The binder covered a helical surface of spermatogenesis-associated protein 4, where nonpolar side chains lay among charged and polar ones. It was a nanobody (VHH), numbered here sequentially along the chain, as is the target. All structures and binding effects below were predicted by computation, and none was measured.

Target sequence: MLPREVLKWLQSLDLSLPIRNTRRDFSNGYLIAEIFSWYYPKEIQMHSFDNGTSIETKTGNWSIITRFFQRQEFVIPREEIEGTIHCKPAAAQLLVQRIYAILTNRK

Starting nanobody: QVQLVESGGGLVQAGGSLRLSCAASGYTDDDYIMGWFRQAPGKEREGVAAMIIGIDITLYADSVKGRFTISRDKGKNTVYLQMDSLKPEDTATYYCAANNGPSFNSGMDHWGQGTQVTVSS

Predicted structure:
């Protein structure tokens, strides 16, 4: 389960999709992209992403996201990204908490 | 230009293993994606496994997770698909594919000729 302050932060973003199962719902990268589109609207634009489950969709979404992470020099463990993609226990929770820290402390 | 050559297909009994290879030439970019797709008769082509080259993050279709492993030889432009615990439903023509750019809305840019995998019961 995500911490309460992270859930409140996600709610403040008014995301297009409900988060019902953190492990599954972040797997294709679409919600991750949407979070970043609020903070980096010139870099991440949602028309480049699809909300689907095919290998092509997931690969495409995550290729854009990981390249964006490199450009911004965000320090995000590979294991958190791969674990989220593969729906491993706790991986998406750790990744989203890290993203929360990055985006709320970037002063 | 990118050229892809698959090998390693064949006939195998259910529960068996095969290793597919895809030799690639003509790489020009760091943002390179390679993957394996398959098509059974009368079905649409589907993605099986893919790798974001460079950081080497891997992705798998749900139907093959835990049974198939995509890997690469960093010293050579060769990508592998290790297929374990094969099932008759894995029978298909397997294609290596690559995309040289960041855009996935256009799909894969380069395709191999395919290699047949047949899994008998």
């Amino acid at each position: 389960m995500l911490p309460r302050e992270v859930l409140k932060w996600l709610q403040s973003l008014d995301l297009s999709l409900p988060i019902r199962n953190t492990r599954r719902d972040f797997s294709n990268g679409y919600l991750i992209a949407e979070i970043f589109s609020w903070y980096y609207p010139k870099e991440i634009q949602m028309h480049s992403f699809d909300n689907g489950t095919s290998i092509e969709t997931k690969t495409g979404n995550w290729s854009i996201i990981t390249r964006f992470f490199q450009r911004q020099e965000f320090v995000i463990p590979r294991e958190e990204i791969e674990g989220t993609i593969h729906c491993k226990p706790a991986a998406a929770q750790l990744l989203v908490q890290r993203i929360y820290a990055i985006l709320t402390n970037r002063k | 230009q990118v050229q892809l050559v698959e090998s390693g297909g064949g006939l195998v009994q259910a529960g068996g293993s095969l290793r597919l290879s895809c030799a690639a030439s003509g790489y020009t970019d760091d943002d390179y994606i390679m993957g394996w797709f398959r098509q059974a008769p009368g079905k649409e082509r589907e993605g099986v496994a893919a790798m974001i080259i460079g950081i080497d993050i891997t992705l798998y279709a749900d139907s093959v997770k835990g049974r198939f492993t995509i890997s690469r030889d960093k010293g050579k432009n060769t990508v592998y698909l290790q297929m374990d615990s094969l099932k008759p439903e894995d029978t298909a023509t397997y294609y290596c594919a690559a995309n040289n750019g960041p855009s996935f809305n256009s799909g894969m840019d380069h395709w191999g000729q395919g290699t047949q995998v047949t899994v008998s019961s």

At the start, CDR2 made most of the contacts, reaching from the target's Ile55 and Trp62 to its Arg78 and His86. CDR1 contributed a salt bridge to target Arg67, and CDR3 rested near target Gly60. Each variant was made from the best design so far, the incumbent, and compared with it. All mutations are in the binder.

## Variant 1: Ile57Trp

Ile57Trp in CDR2 gave a far poorer predicted binder. The isoleucine had rested against target Ile81 and Glu82, and with tryptophan the complex could not be modelled reliably. The indole may have been too bulky for this site. The starting design remained the incumbent.

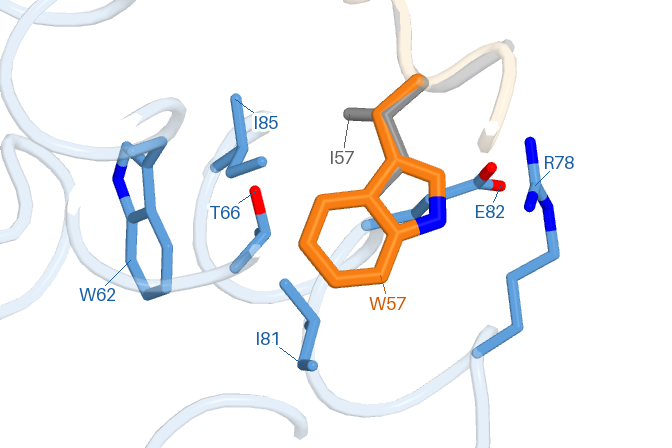
Ile57Trp near target Trp62, Ile81 and Glu82, with the old side chain in gray, the new one in orange and target residues in blue. In every panel, a dashed line is a polar contact in that particular model; some don't hold up in repeat predictions, and the text doesn't count them.

## Variant 2: Ile57Asn

Ile57Asn was expected to reduce affinity sharply and was dropped. Again no trustworthy binding mode emerged. Asparagine is close to isoleucine in size, so bulk alone was an unlikely explanation, and the surface around target Ile81 probably called for a nonpolar partner.

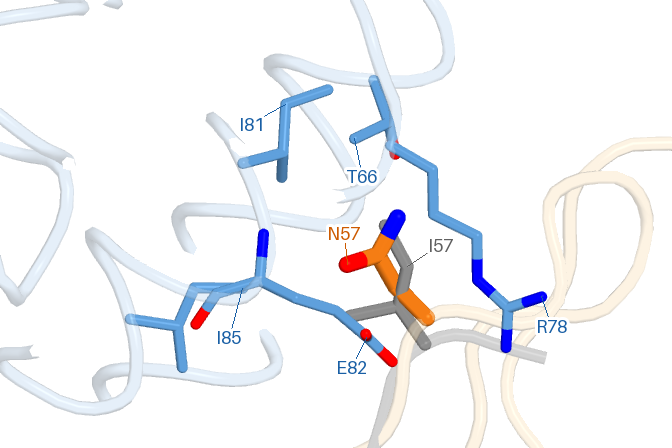
Ile57Asn with target Arg78, Ile81, Glu82 and Ile85.

## Variant 3: Gly101Arg

Gly101Arg in CDR3 produced a better predicted binder and became the incumbent. Glycine had made no lasting contact, and arginine only grazed target Arg67. Elsewhere, framework Lys65 gained packing against target His86 and a hydrogen bond to its backbone, while binder Asp31 lost its packing and salt bridge with Arg67. Grazing a like charge hardly explains the gain, which may have come from a change in loop shape.

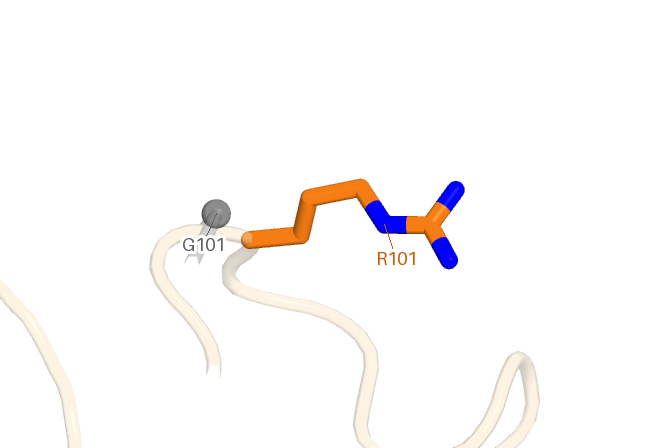
Gly101Arg, with no target residue near enough to be drawn.

## Variant 4: Ile52Asn

With Ile52Asn in CDR2, predicted affinity fell steeply, and the mutation was discarded. Isoleucine had lain against target Trp62 and Ser63, whereas asparagine offered a hydrogen bond to Ser63. Binder Asp56 gained a salt bridge to target Arg78, but binder Ile57 came away from Arg78 and Ile81. The new polar interactions apparently could not replace the nonpolar packing.

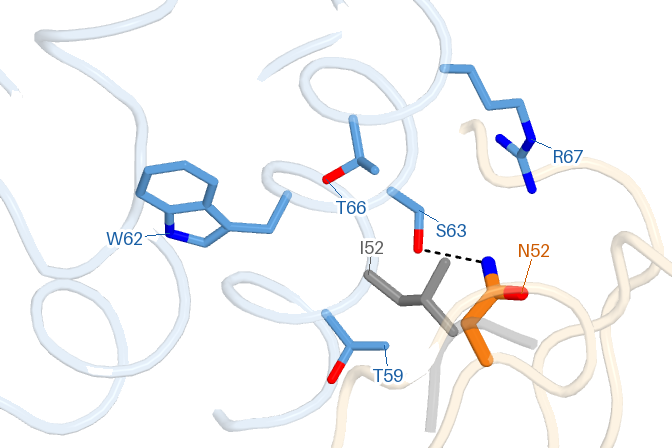
Ile52Asn with target Thr59, Trp62, Ser63 and Thr66.

## Variant 5: Ile57Ser

Ile57Ser made a much poorer predicted binder and was not kept. In the incumbent, isoleucine fitted against target Arg78, Ile81 and Glu82, but serine only brushed Glu82, Ile85 and His86. Binder Thr58 also lost its hydrogen bonds to Glu82, and binder Tyr60 left His86. Together with the earlier substitutions, this suggested that a medium-sized aliphatic side chain at position 57 held the adjoining strand in place.

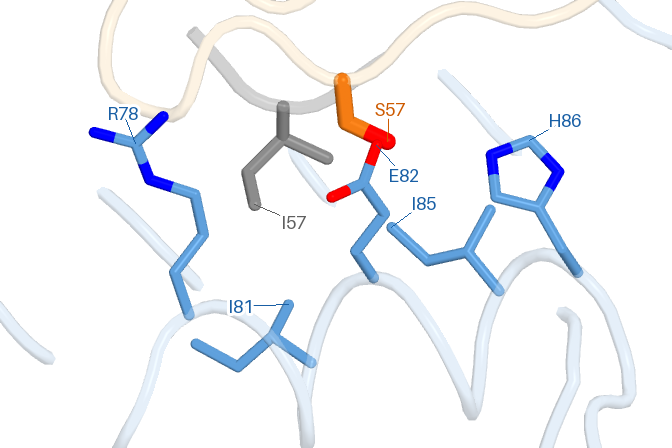
Ile57Ser with target Arg78, Ile81, Glu82, Ile85 and His86.

## Variant 6: Gly54Lys/Asn100Glu

The pair Gly54Lys/Asn100Glu was expected to enhance affinity, and both mutations were carried forward. In CDR2, lysine made slight contact with target Gln70 where glycine had made none. In CDR3, asparagine's backbone hydrogen bond to target Arg67 was lost, and glutamate found no stable partner. However, binder Asp31 recovered its salt bridge to Arg67, and binder Pro102 settled against the same arginine. Added negative charge nearby may have helped, but neither mutation was tested alone.

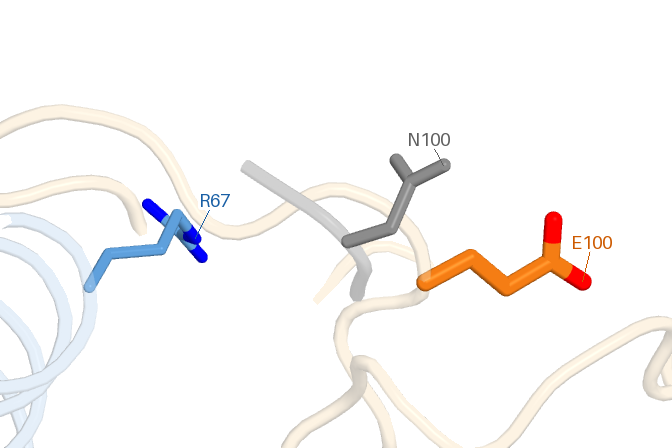
Asn100Glu beside target Arg67.

## Variant 7: Asp56Gly

Asp56Gly in CDR2 left predicted binding about the same, so the incumbent stayed. Both residues hydrogen-bonded to target Arg78 through the backbone, an interaction that needs no side chain. The carboxylate therefore seemed dispensable, even close to an arginine.

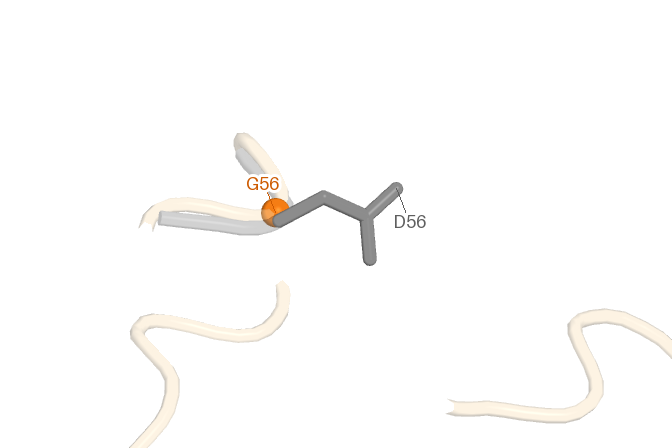
Asp56Gly, with no target residue within drawing distance.

## Variant 8: Ile52Val

A far poorer predicted binder resulted from Ile52Val, which was rejected. Isoleucine had reached target Trp62, while valine, one carbon shorter, lay against Ser63 instead. New contacts from binder Ile33 to Ser63 and from binder Ala50 to target Thr59 did not compensate. Being nonpolar was apparently insufficient here without the length to meet the tryptophan.

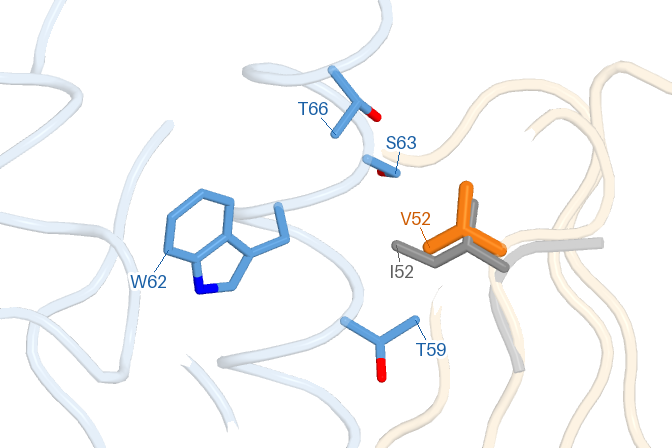
Ile52Val with target Thr59, Trp62, Ser63 and Thr66.

## Variant 9: Ile57Arg/Leu59Glu

Ile57Arg/Leu59Glu was expected to reduce affinity greatly, and neither CDR2 mutation was retained. Ile57 had covered target Arg78, Ile81 and Glu82, and Leu59 had covered target Lys58, Thr59 and Ile85. Although the new charges might in principle have paired with Glu82 and Lys58, no dependable complex was obtained. Lost nonpolar packing was the likely cause, but position 57 was already so sensitive that the effect of Leu59Glu remained unknown.

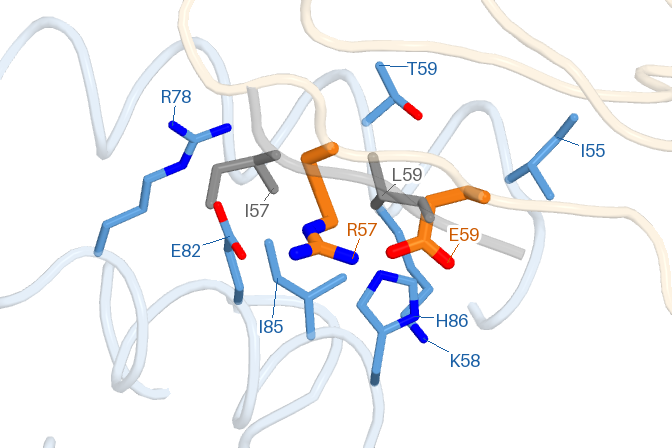
Ile57Arg/Leu59Glu with target Lys58, Thr59, Arg78, Glu82 and Ile85.

## Variant 10: Phe104Leu

Phe104Leu in CDR3 had little effect on predicted affinity and was not adopted. Phenylalanine, which by now lay against target Ser48 and Ile64, gave way to a leucine touching Ser48, Phe49 and Asp50. This part of the loop seemed able to settle in several places and did not appear to need an aromatic ring.

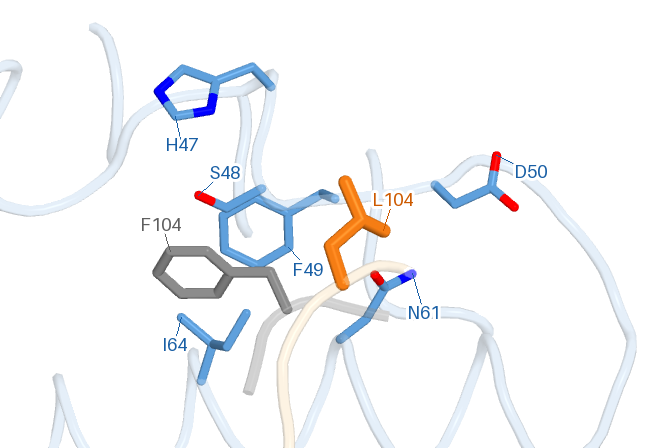
Phe104Leu with target Ser48, Phe49, Asp50 and Ile64.

## Variant 11: Ile52Thr/Phe104His

Combining Ile52Thr/Phe104His yielded a much poorer predicted binder, and the incumbent was unchanged. Threonine gave up isoleucine's contact with target Trp62 and formed no other. Histidine lost target Ser48 and only skimmed Ile64, and binder Thr58 lost its hydrogen bonds to target Glu82. A short side chain failing at position 52 fitted the earlier results, although histidine may have contributed too.

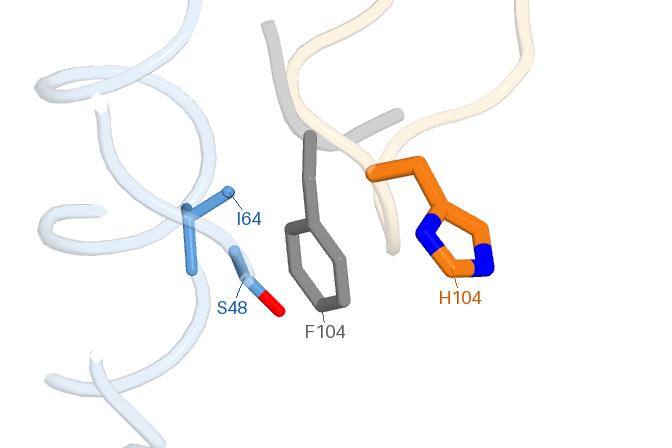
Phe104His with target Ser48 and Ile64.

## Variant 12: Lys54Gly/Asn105Gly

Lys54Gly/Asn105Gly was predicted to bind about as well as the incumbent, which was retained. Restoring glycine at position 54 removed the light touch on target Gln70. In CDR3, Asn105 had rested on target Phe49 and Asp50, while its replacement just reached Glu56. Backbone hydrogen bonds appeared from binder Gly47 to target Glu56 and from binder Ile55 to target Arg78. Either both side chains mattered little, or losses and gains cancelled.

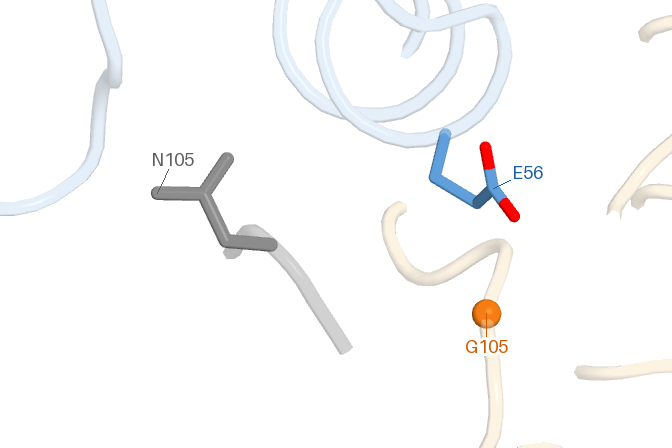
Asn105Gly near target Glu56, with the old binder superimposed on the new pose.

## Variant 13: Asp31Asn

Asp31Asn in CDR1 was expected to reduce affinity by a large margin and was set aside. The salt bridge to target Arg67 became a neutral hydrogen bond with some packing. Further away, binder Thr58 lost its hydrogen bonds to target Glu82, and binder Tyr60 separated from His86. Negative charge may have helped position the binder, but the salt bridge alone could not explain the drop, since Gly101Arg had improved the prediction while losing it.

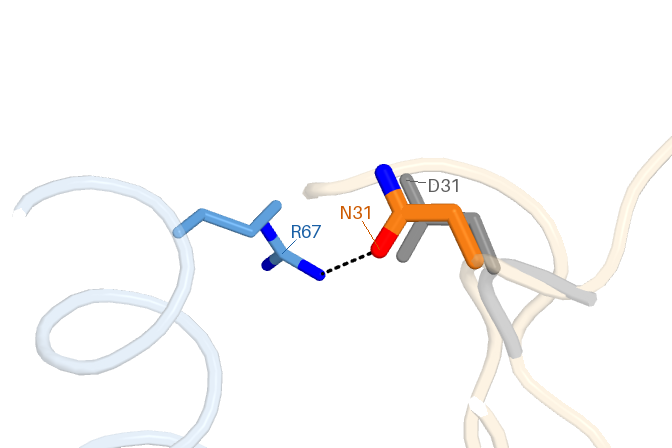
Asp31Asn beside target Arg67.

## Variant 14: Ile52Leu

Ile52Leu gave a better predicted binder and took over as the incumbent. Leucine kept isoleucine's contact with target Trp62 and added Ser63. Binder Leu59 regained target Ile55, and backbone hydrogen bonds formed from binder Gly47 to target Glu56 and from binder Glu100 to target Arg67. Leucine is as large as isoleucine but branches further from the backbone, which probably suited a site where shorter or polar residues had fared badly.

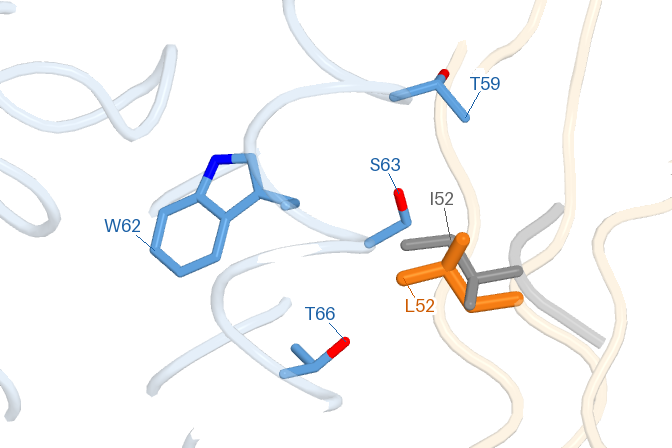
Ile52Leu with target Thr59, Trp62, Ser63 and Thr66.

## Variant 15: Tyr32Phe/Ile55Pro

Predicted affinity was essentially unchanged by Tyr32Phe/Ile55Pro, and the pair was not carried forward. In CDR1, tyrosine's marginal contact with target Arg67 disappeared. In CDR2, proline leaned on target Arg78, whereas isoleucine had met Thr66. Binder Lys54 gained a backbone hydrogen bond to target Gln70, while binder Asp31 lost its salt bridge. The tip of CDR2 thus seemed tolerant, although opposing effects could not be excluded.

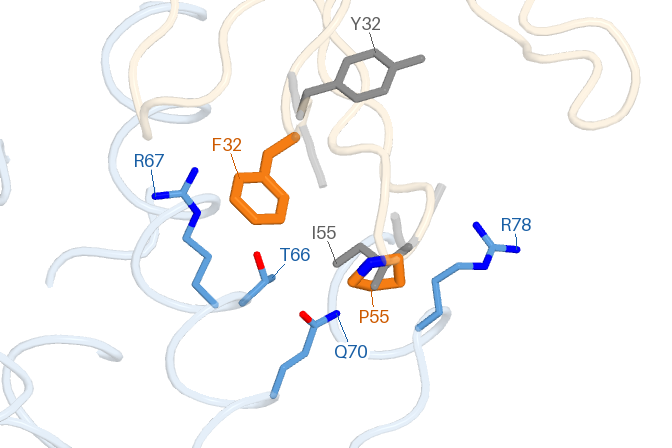
Tyr32Phe/Ile55Pro with target Thr66, Arg67, Gln70 and Arg78.

## Variant 16: Asp30Ser

Asp30Ser in CDR1 made a poorer predicted binder and was dropped. Neither residue held a contact with the target, so any effect was presumably indirect. Binder Glu100 lost its backbone hydrogen bond to target Arg67, and binder Pro102 came off Ile64. Removing the charge may have disturbed the neighbouring CDR3 or weakened longer-range attraction to the arginine.

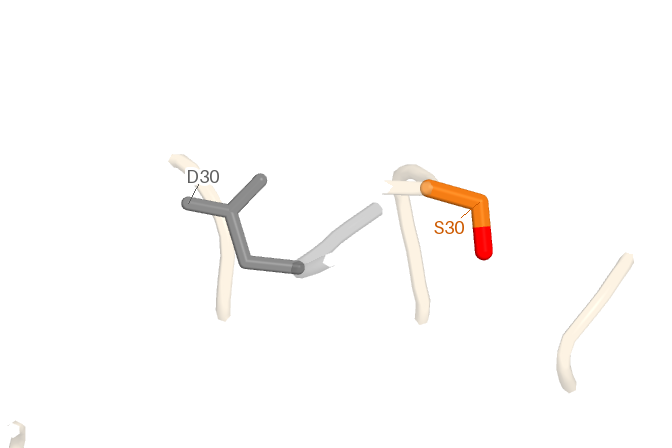
Asp30Ser, with the old binder superimposed on the new pose and no target residue close enough to show.

## Variant 17: Ile55Phe

Ile55Phe was expected to enhance affinity and became the incumbent. Where isoleucine had touched only target Thr66, phenylalanine spread across Thr66, Arg67 and Gln70, although binder Ile57 lost contact with Glu82. A flat ring can lie along the nonpolar portions of long polar side chains, and this broader coverage probably accounted for the gain.

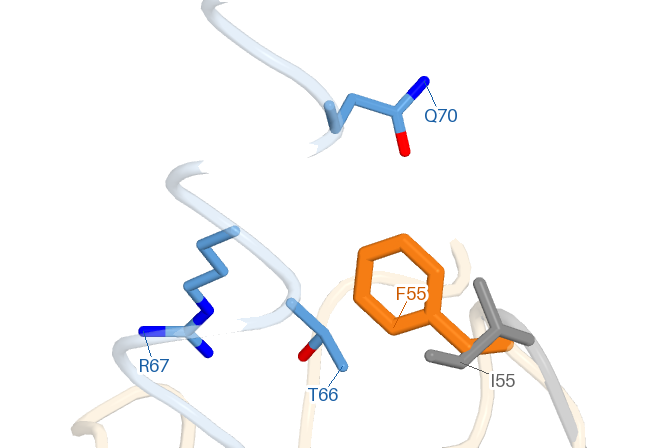
Ile55Phe with target Thr66, Arg67 and Gln70.

## The resulting design

The best design carried Ile52Leu/Gly54Lys/Ile55Phe/Asn100Glu/Gly101Arg. It was a far better predicted binder than the starting nanobody, and its interface was modelled with confidence.

Final nanobody: QVQLVESGGGLVQAGGSLRLSCAASGYTDDDYIMGWFRQAPGKEREGVAAMLIKFDITLYADSVKGRFTISRDKGKNTVYLQMDSLKPEDTATYYCAANERPSFNSGMDHWGQGTQVTVSS

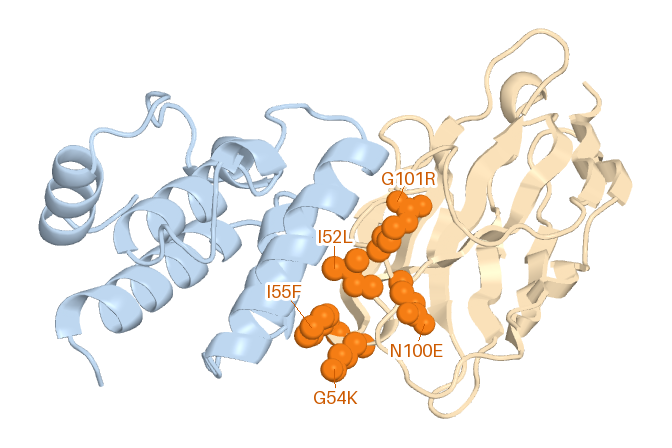
The final complex, with the target in pale blue, the binder in pale orange and side chains that differ from the start as orange spheres.

## What the target wants

The predictions favored an interface carried by nonpolar CDR2 side chains: leucine at binder position 52 against target Trp62 and Ser63, isoleucine at 57 against Ile81, and phenylalanine at 55 across Thr66, Arg67 and Gln70. Binder Leu59 covered target Ile55, Lys58, Thr59 and Ile85, though it was never varied alone. Binder Thr58 hydrogen-bonded to target Glu82 and His86, and loss of the Glu82 bonds repeatedly accompanied large predicted drops.

Around target Arg67, the predictions favored keeping binder Asp30 and Asp31 acidic. There was more freedom at binder position 56, which bonded through its backbone, and at 104, which accepted leucine. The changes to avoid were shorter or polar residues at 52, bulky or polar residues at 57, and removal of either of those CDR1 charges.